# Nanobody substitutions against an MmcQ/YjbR family protein

The target is an MmcQ/YjbR family DNA-binding protein from Bacteroidales.

Target sequence: MNIEDVRYYALGLGDVTEDMFAENWLSFRVGGKWFLLVWLESPEPRVAVKLPPEVGLELRERYPGVQPAYHMNKSHWNDLYLERLGDGFIREQIARSYRLVSDSLPKRGNRENGKGRT

Starting nanobody: QVQLQESGGGLVQAGGSLRLSCAASGSTSRILVMGWYRQAPGKEREFVAGILGNVYTFYADSVKGRFTISRDNDTVYLQMNSLKPEDTAVYYCAAALSRRTGRTLRVDYWGQGTQVTVSS

Structure prediction before any mutation:
Amino acid sequence: MNIEDVRYYALGLGDVTEDMFAENWLSFRVGGKWFLLVWLESPEPRVAVKLPPEVGLELRERYPGVQPAYHMNKSHWNDLYLERLGDGFIREQIARSYRLVSDSLPKRGNRENGKGRT
Amino acid sequence: QVQLQESGGGLVQAGGSLRLSCAASGSTSRILVMGWYRQAPGKEREFVAGILGNVYTFYADSVKGRFTISRDNDTVYLQMNSLKPEDTAVYYCAAALSRRTGRTLRVDYWGQGTQVTVSS
């Protein structure tokens, strides 16, 4: 699974926006909040996803291709190394990140539009 | 509105090289992906190469190792080496904007095309 395959999958999840938030940093948002980040200059292709800390800890112990995020808050953000992991697993973690962020959004009337968390 | 202008097409012998250029003008700030498609007579337009941002390149299997895409600001280049007669086509510059919602990858703007002819 390459970066284009990841983009295709993420954009299909519904209400997803895609933008370059910094030079060669691609972000995917739901309700204005990041759920998937890509550093396009990475020598080994990887994507960062937001997971519950206990899930992230378990996955990092079981899969060498799951690492604490190098550039983000390490308690929630995890790097998925695309060449070390199966396509179905990568899609599952992206979908999990999407649901986590989507479920955390304020209900109607309190939603923060257009803002990402750093 | 984005306008795309290709240049650098022509006639070349098999095994030769060409360099295509495409300049984007107009409202270019939202262009996320630039790339190249081609269409041979009687065939459907097919993807050739793309560049995401200004660093992440991706290619159709048929051109990997022979073609190189690069981008400098709003100009994209396609270096075509080891050309074969089956590379003969009209080459179209393409641009895709960043997406807000649920849409898959699609081209938002096309150039007029530039002819590449590879003789045996």

All structures and effects here were computed, with each outcome drawn from a comparison of predicted interfaces, and none was measured.

## CDR2 and CDR3 beside the target's glutamates

The first mutant changed F to L at position 58 of the nanobody (numbered sequentially along the chain), and it scored far below the parent, the best design so far. In CDR2, F58 had rested against E4 on a target helix. With leucine, no reliable complex was predicted, suggesting that a flat ring covered this spot better than a branched side chain.

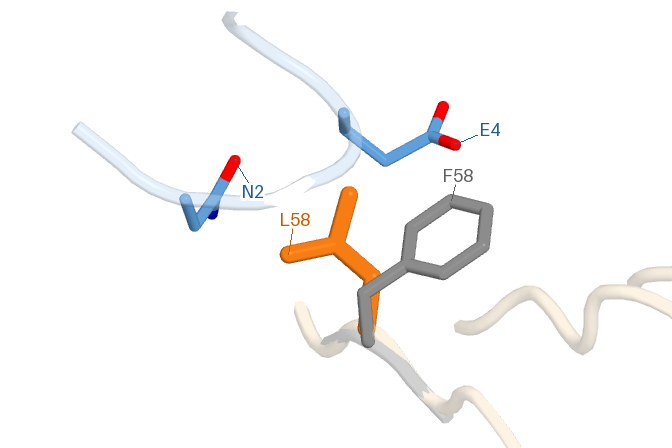
F to L at position 58, overlaid on the parent's pose near target N2 and E4, with the old side chain gray, the new one orange and target residues blue. These views use one predicted model apiece and draw its polar contacts as dashes; the text goes by what most predictions agree on, which may be fewer bonds.

The next mutant combined L to Y at position 32, Y to F at 56, S to D at 98 and R to K at 103. Predicted binding was sharply reduced, and the placement became uncertain. L32 in CDR1 had lain against target E18, M20 and L26, while Y56 had hydrogen-bonded to the backbone of target I3, a bond phenylalanine's side chain cannot make.

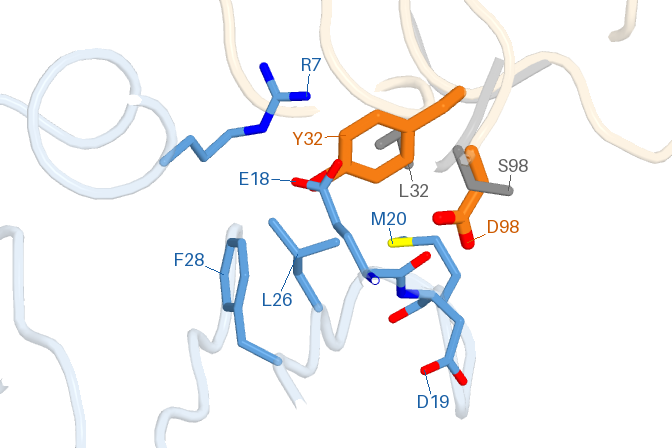
L to Y at 32 and S to D at 98, overlaid on the parent's pose near target R7, E18, M20 and L26.

On its own, S to D at position 98 also scored far below the parent. This CDR3 serine had only grazed target E18, yet the mutant had no dependable pose. Putting a carboxylate beside a glutamate may have caused repulsion.

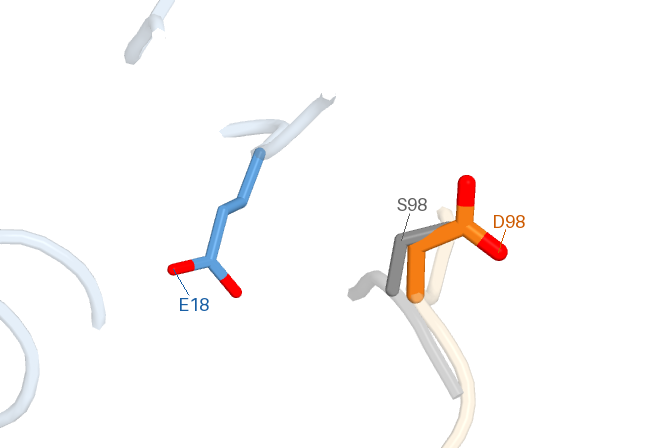
S to D at 98, overlaid on the parent's pose beside target E18.

## CDR2 around target I3 and L40

Changing L to A at position 52, F to Y at 58 and L to F at 105 greatly reduced predicted binding. L52 had packed against target R7 and L40, and alanine offers much less surface for that job. With no trustworthy complex to inspect, the three effects could not be separated.

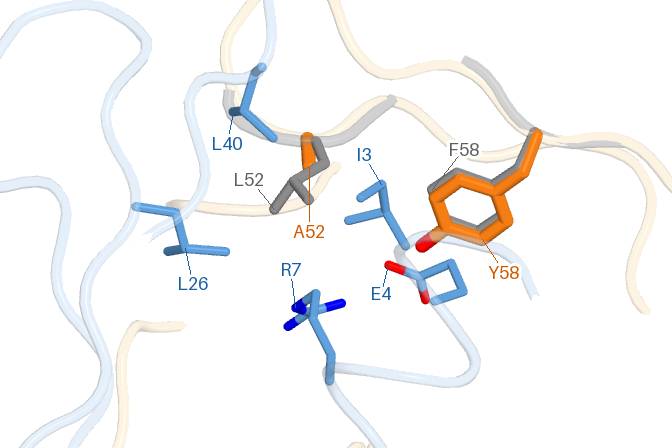
L to A at 52 and F to Y at 58, overlaid on the parent's pose near target E4, R7, L26 and L40.

A mutant with V to G at position 55, F to R at 58 and G to S at 102 scored far lower and could not be placed with confidence. It gave up both the valine that touched target loop residues N24 and L40 and the ring beside target E4. Arginine might have paired with that glutamate, but no benefit showed in this combination.

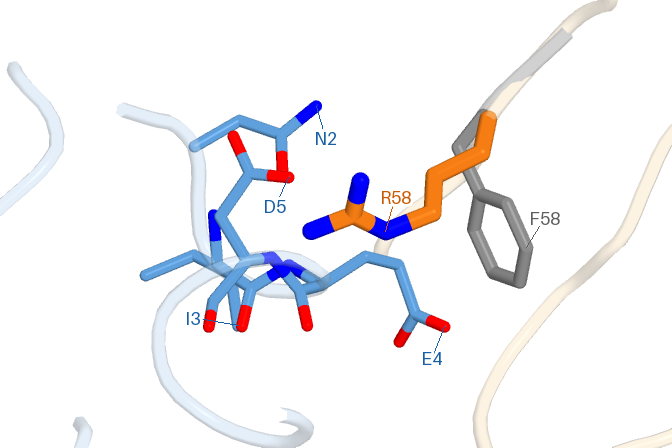
F to R at 58, overlaid on the parent's pose near target N2, I3, E4 and D5.

Y to I at position 56, R to L at 103 and L to H at 105 together fell far below the parent. The two CDR3 residues had made only glancing contacts, whereas Y56 had covered target I3 and L40 as well as making its hydrogen bond. That made the tyrosine the likeliest loss, though the uncertain pose could not confirm it.

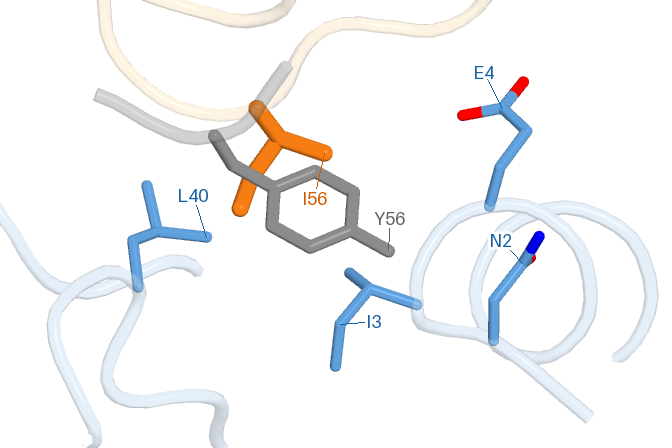
Y to I at 56, with target N2, I3, E4 and L40.

With only L to G at position 52, predicted binding was again heavily reduced, and no convincing pose emerged. Glycine removed the side chain that had met target L40 and R7. The likely cost was a gap in the hydrophobic packing, perhaps along with a looser CDR2.

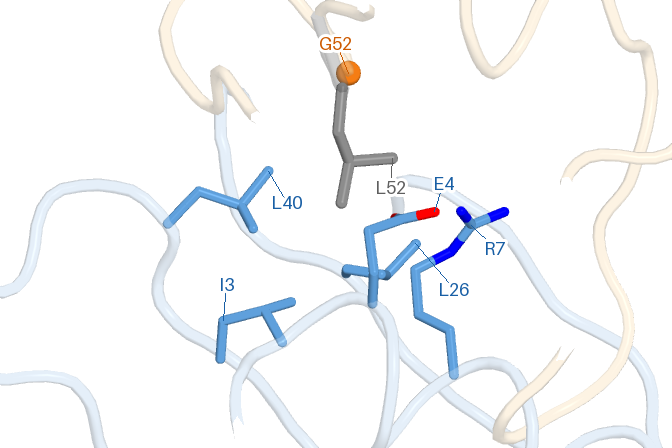
L to G at 52, overlaid on the parent's pose near target R7, L26 and L40.

Another mutant carried Y to I at position 56, F to L at 58, S to V at 98 and R to F at 100. It scored far below the parent, with its placement unresolved. Both CDR2 rings were gone, and the leucine at 58 had already been costly alone. R100, which had lain along target T17 with a backbone hydrogen bond, could not be judged separately.

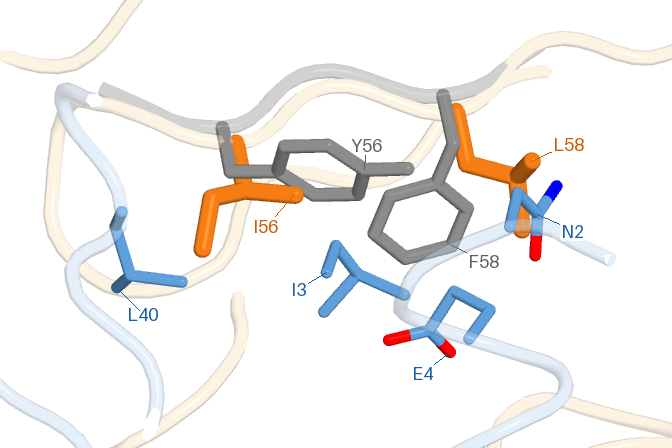
Y to I at 56 and F to L at 58, overlaid on the parent's pose near target I3, E4 and L40.

Predicted binding dropped steeply with L to F at position 32, N to Y at 54, Y to E at 56 and F to I at 58. No reliable complex formed. Among several possible causes, the glutamate put a charge where tyrosine had covered the nonpolar target residues I3 and L40, close to the acidic E4.

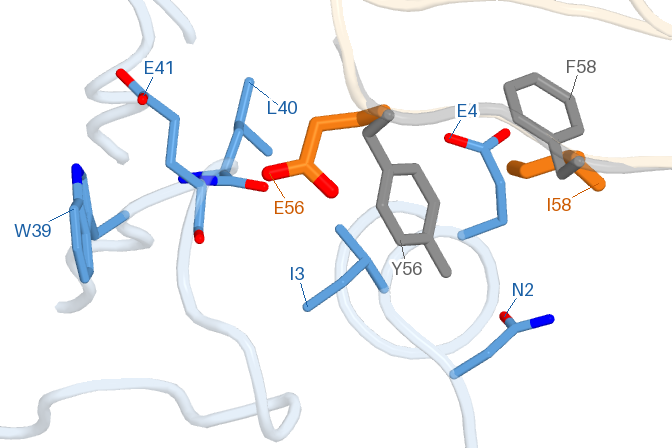
Y to E at 56 and F to I at 58, overlaid on the parent's pose near target I3, E4, L40 and E41.

## The target strand at E18 and the neighboring patch

The combination of N to G at position 54, S to E at 98, R to H at 99 and G to S at 102 scored far below the parent and left the pose in doubt. R99 had paired backbone to backbone with target E18, which histidine could do in principle. The acid at 98, however, may have repeated the charge conflict suspected for aspartate.

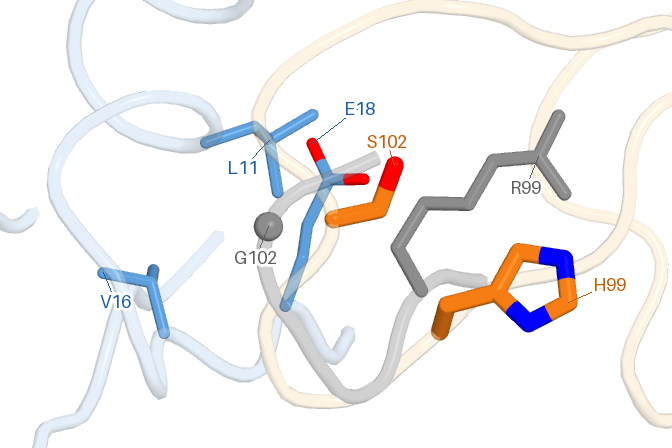
G to S at 102 and R to H at 99, overlaid on the parent's pose near target L11, V16 and E18.

A single substitution, S to G at position 98, greatly improved predicted binding, and this mutant became the parent. Glycine itself only brushed target R7 and E18, but its surroundings changed. Target R7 left binder L52, packed against binder L32 and formed a hydrogen bond with the backbone of binder L97. The backbone of binder R99 also gained a bond to target E18. The benefit therefore seemed indirect, perhaps from CDR3 settling differently.

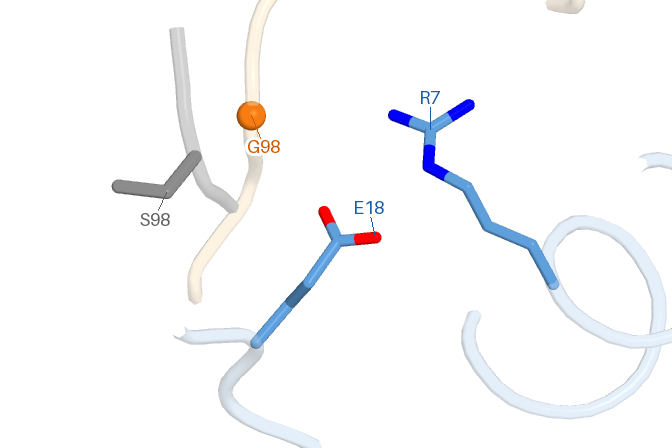
S to G at 98, with target R7 and E18.

Against this new parent, Y to M at position 56 scored far lower and gave no dependable pose. Methionine is hydrophobic enough for target I3 and L40, but it lacks the rigid ring and the hydroxyl that reached the I3 backbone. Nonpolar bulk alone appeared insufficient.

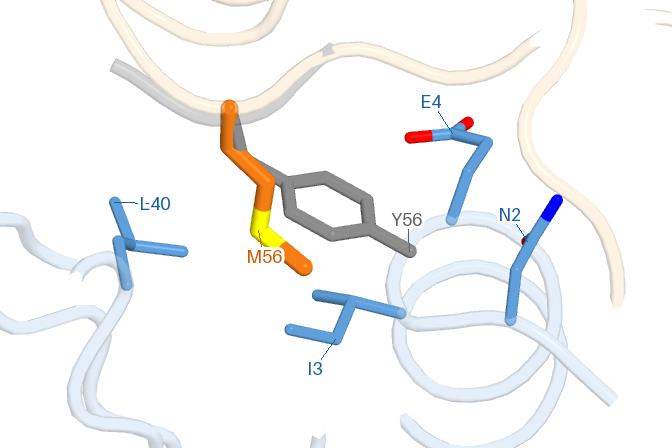
Y to M at 56, overlaid on the parent's pose near target I3, E4 and L40.

L to D at position 32, L to V at 52, G to A at 98 and R to Y at 99 strongly reduced predicted binding. Binder L32 had touched target R7, E18, M20 and L26, and binder L52 had met target L26 and L40. Charging one leucine and shortening the other plausibly spoiled this largely oily patch, although the complex was too uncertain to tell.

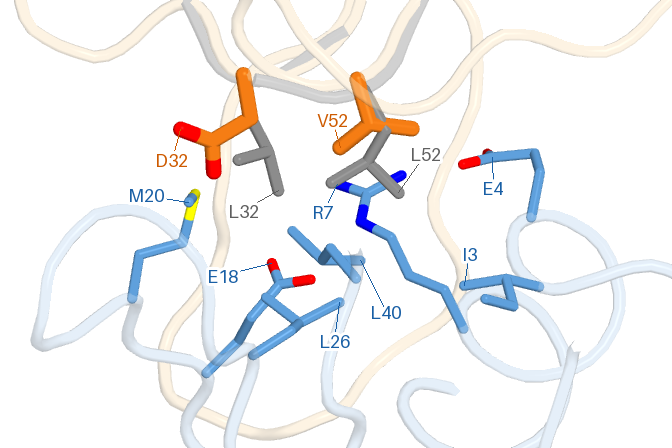
L to V at 52 and L to D at 32, overlaid on the parent's pose near target R7, E18, M20, L26 and L40.

A mutant with Y to F at position 56, G to N at 98 and R to W at 106 also landed far below the parent, without a credible placement. It removed the hydroxyl that bonded to target I3 and the charge behind R106's salt bridge with target D5. Either loss, or the change at 98, could have mattered.

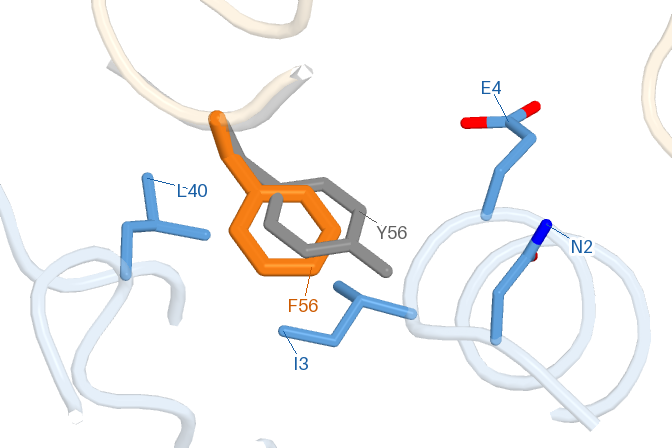
Y to F at 56, overlaid on the parent's pose near target I3, E4 and L40.

## CDR3 along the target helix

N to R at position 54, G to S at 98 and T to V at 104 improved predicted binding, and all three were carried forward. Threonine at 104 had packed against target L11, while valine reached Y8 too, a reasonable fit for a nonpolar helix face. Neither residue at 54 held a steady target contact, and serine at 98 grazed R7 and E18 as glycine had. Glycine was evidently not essential, but no single substitution could be credited.

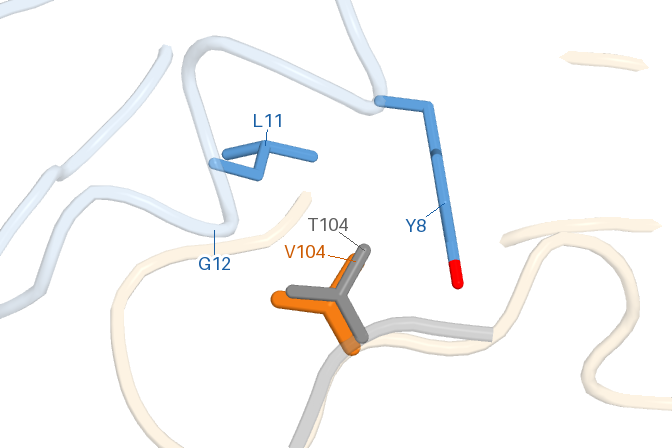
T to V at 104, with target Y8, L11 and G12.

The next mutant had L to V at position 52, F to L at 58, L to V at 97 and R to Q at 106. It scored far below the parent and had no secure pose. It trimmed the side chains against target L26 and L40 and against N2 and E4, and removed the charge paired with target D5. L97 had bonded to target R7 through its backbone, so valine's effect there was harder to infer.

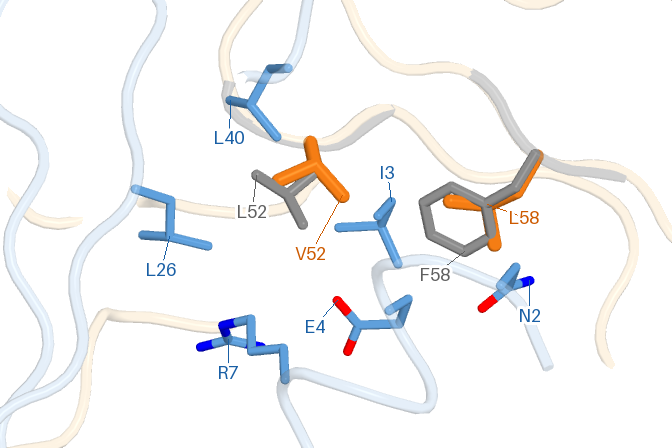
L to V at 52 and F to L at 58, overlaid on the parent's pose near target N2, E4, L26 and L40.

L to W at position 105 reduced predicted binding by a wide margin. Tryptophan packed against target Y8, which leucine had hardly reached. But binder R106 lost its salt bridge with target D5, and target R7 returned to binder L52, abandoning L32 and the L97 backbone. The bulky ring seemed to gain its contact by disturbing more valuable ones.

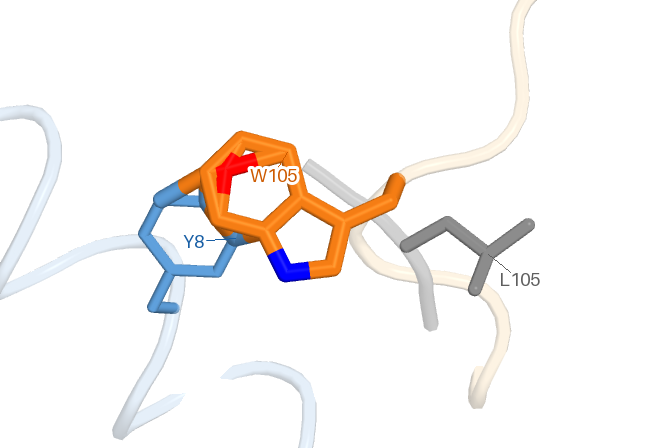
L to W at 105, with target Y8.

## CDR1 and target R7

V to E at position 33 scored far below the parent. Valine had lightly touched target E4 and R7, and glutamate formed a salt bridge with R7. That arginine again shifted from binder L32 and L97 toward L52, and binder Y56 lost its bond to target I3. New contacts from binder L32 to target D19 and from the binder R54 backbone to target N24 did not compensate. The charge pair may have pulled R7 out of a better arrangement.

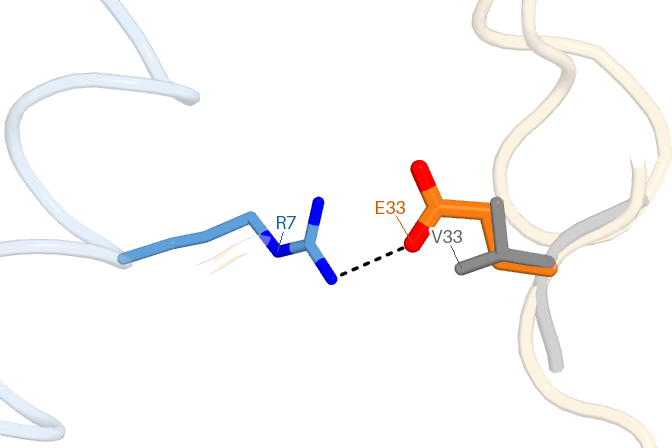
V to E at 33 beside target R7, with the parent overlaid on the mutant's pose.

With V to I at position 33, F to Y at 58, S to I at 98 and V to T at 104, predicted binding was improved, and the mutant replaced the parent. I33 packed against target R7, and Y58 kept a ring against target N2 and E4. I98 lay against target E18 and M20, adding nonpolar surface without a charge. T104 retained the contacts with target Y8 and L11 and hydrogen-bonded to the L11 backbone. Binder R106 also gained a salt bridge with target E4. The gain belonged to the set, since none of these was tried alone.

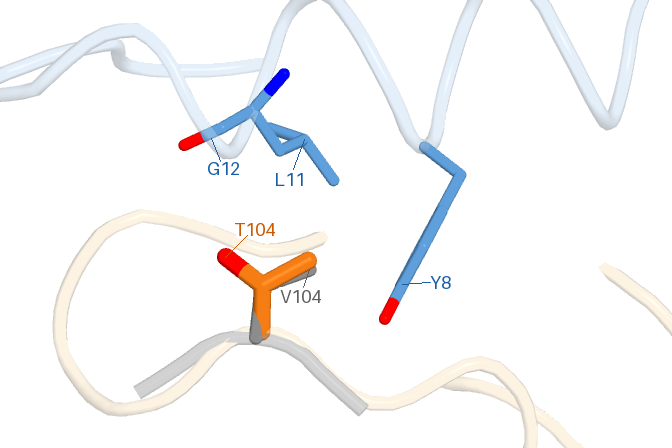
V to T at 104, with target Y8, L11 and G12.

## The whole interface

That mutant was the best overall and scored far above the starting nanobody, with a confidently predicted interface. It differed from the start at I33, R54, Y58 and I98.

Final nanobody: QVQLQESGGGLVQAGGSLRLSCAASGSTSRILIMGWYRQAPGKEREFVAGILGRVYTYYADSVKGRFTISRDNDTVYLQMNSLKPEDTAVYYCAAALIRRTGRTLRVDYWGQGTQVTVSS

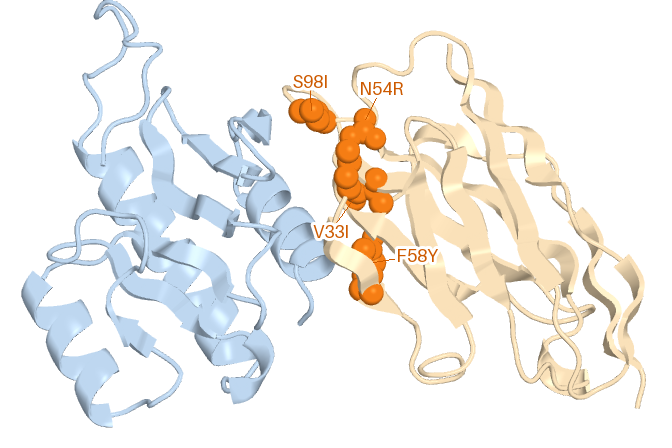
The final complex, with the target pale blue, the nanobody pale orange and side chains that differ from the start as orange spheres.

In CDR2, the predictions favored leucine at 52 against target L26 and L40, tyrosine at 56 against I3 and L40 with its hydroxyl bonded to the I3 backbone, and an aromatic ring at 58 beside N2 and E4. Single substitutions at each of these positions were very costly.

Around target R7, they favored nonpolar packing from binder L32 and I33, plus a hydrogen bond from the L97 backbone. Along the target strand, binder R99 paired with E18 through its backbone, despite a like charge near R7. Position 98 accepted glycine, serine or isoleucine, depending on context. On the target helix, threonine or valine at 104 covered Y8 and L11, and arginine at 106 met the acidic E4 and D5.

The predictions argued against removing the side chain at 52, losing the rings at 56 or 58, placing an acid at 33 or 98, and putting tryptophan at 105. New contacts were a poor trade when they came with the loss of those around target R7.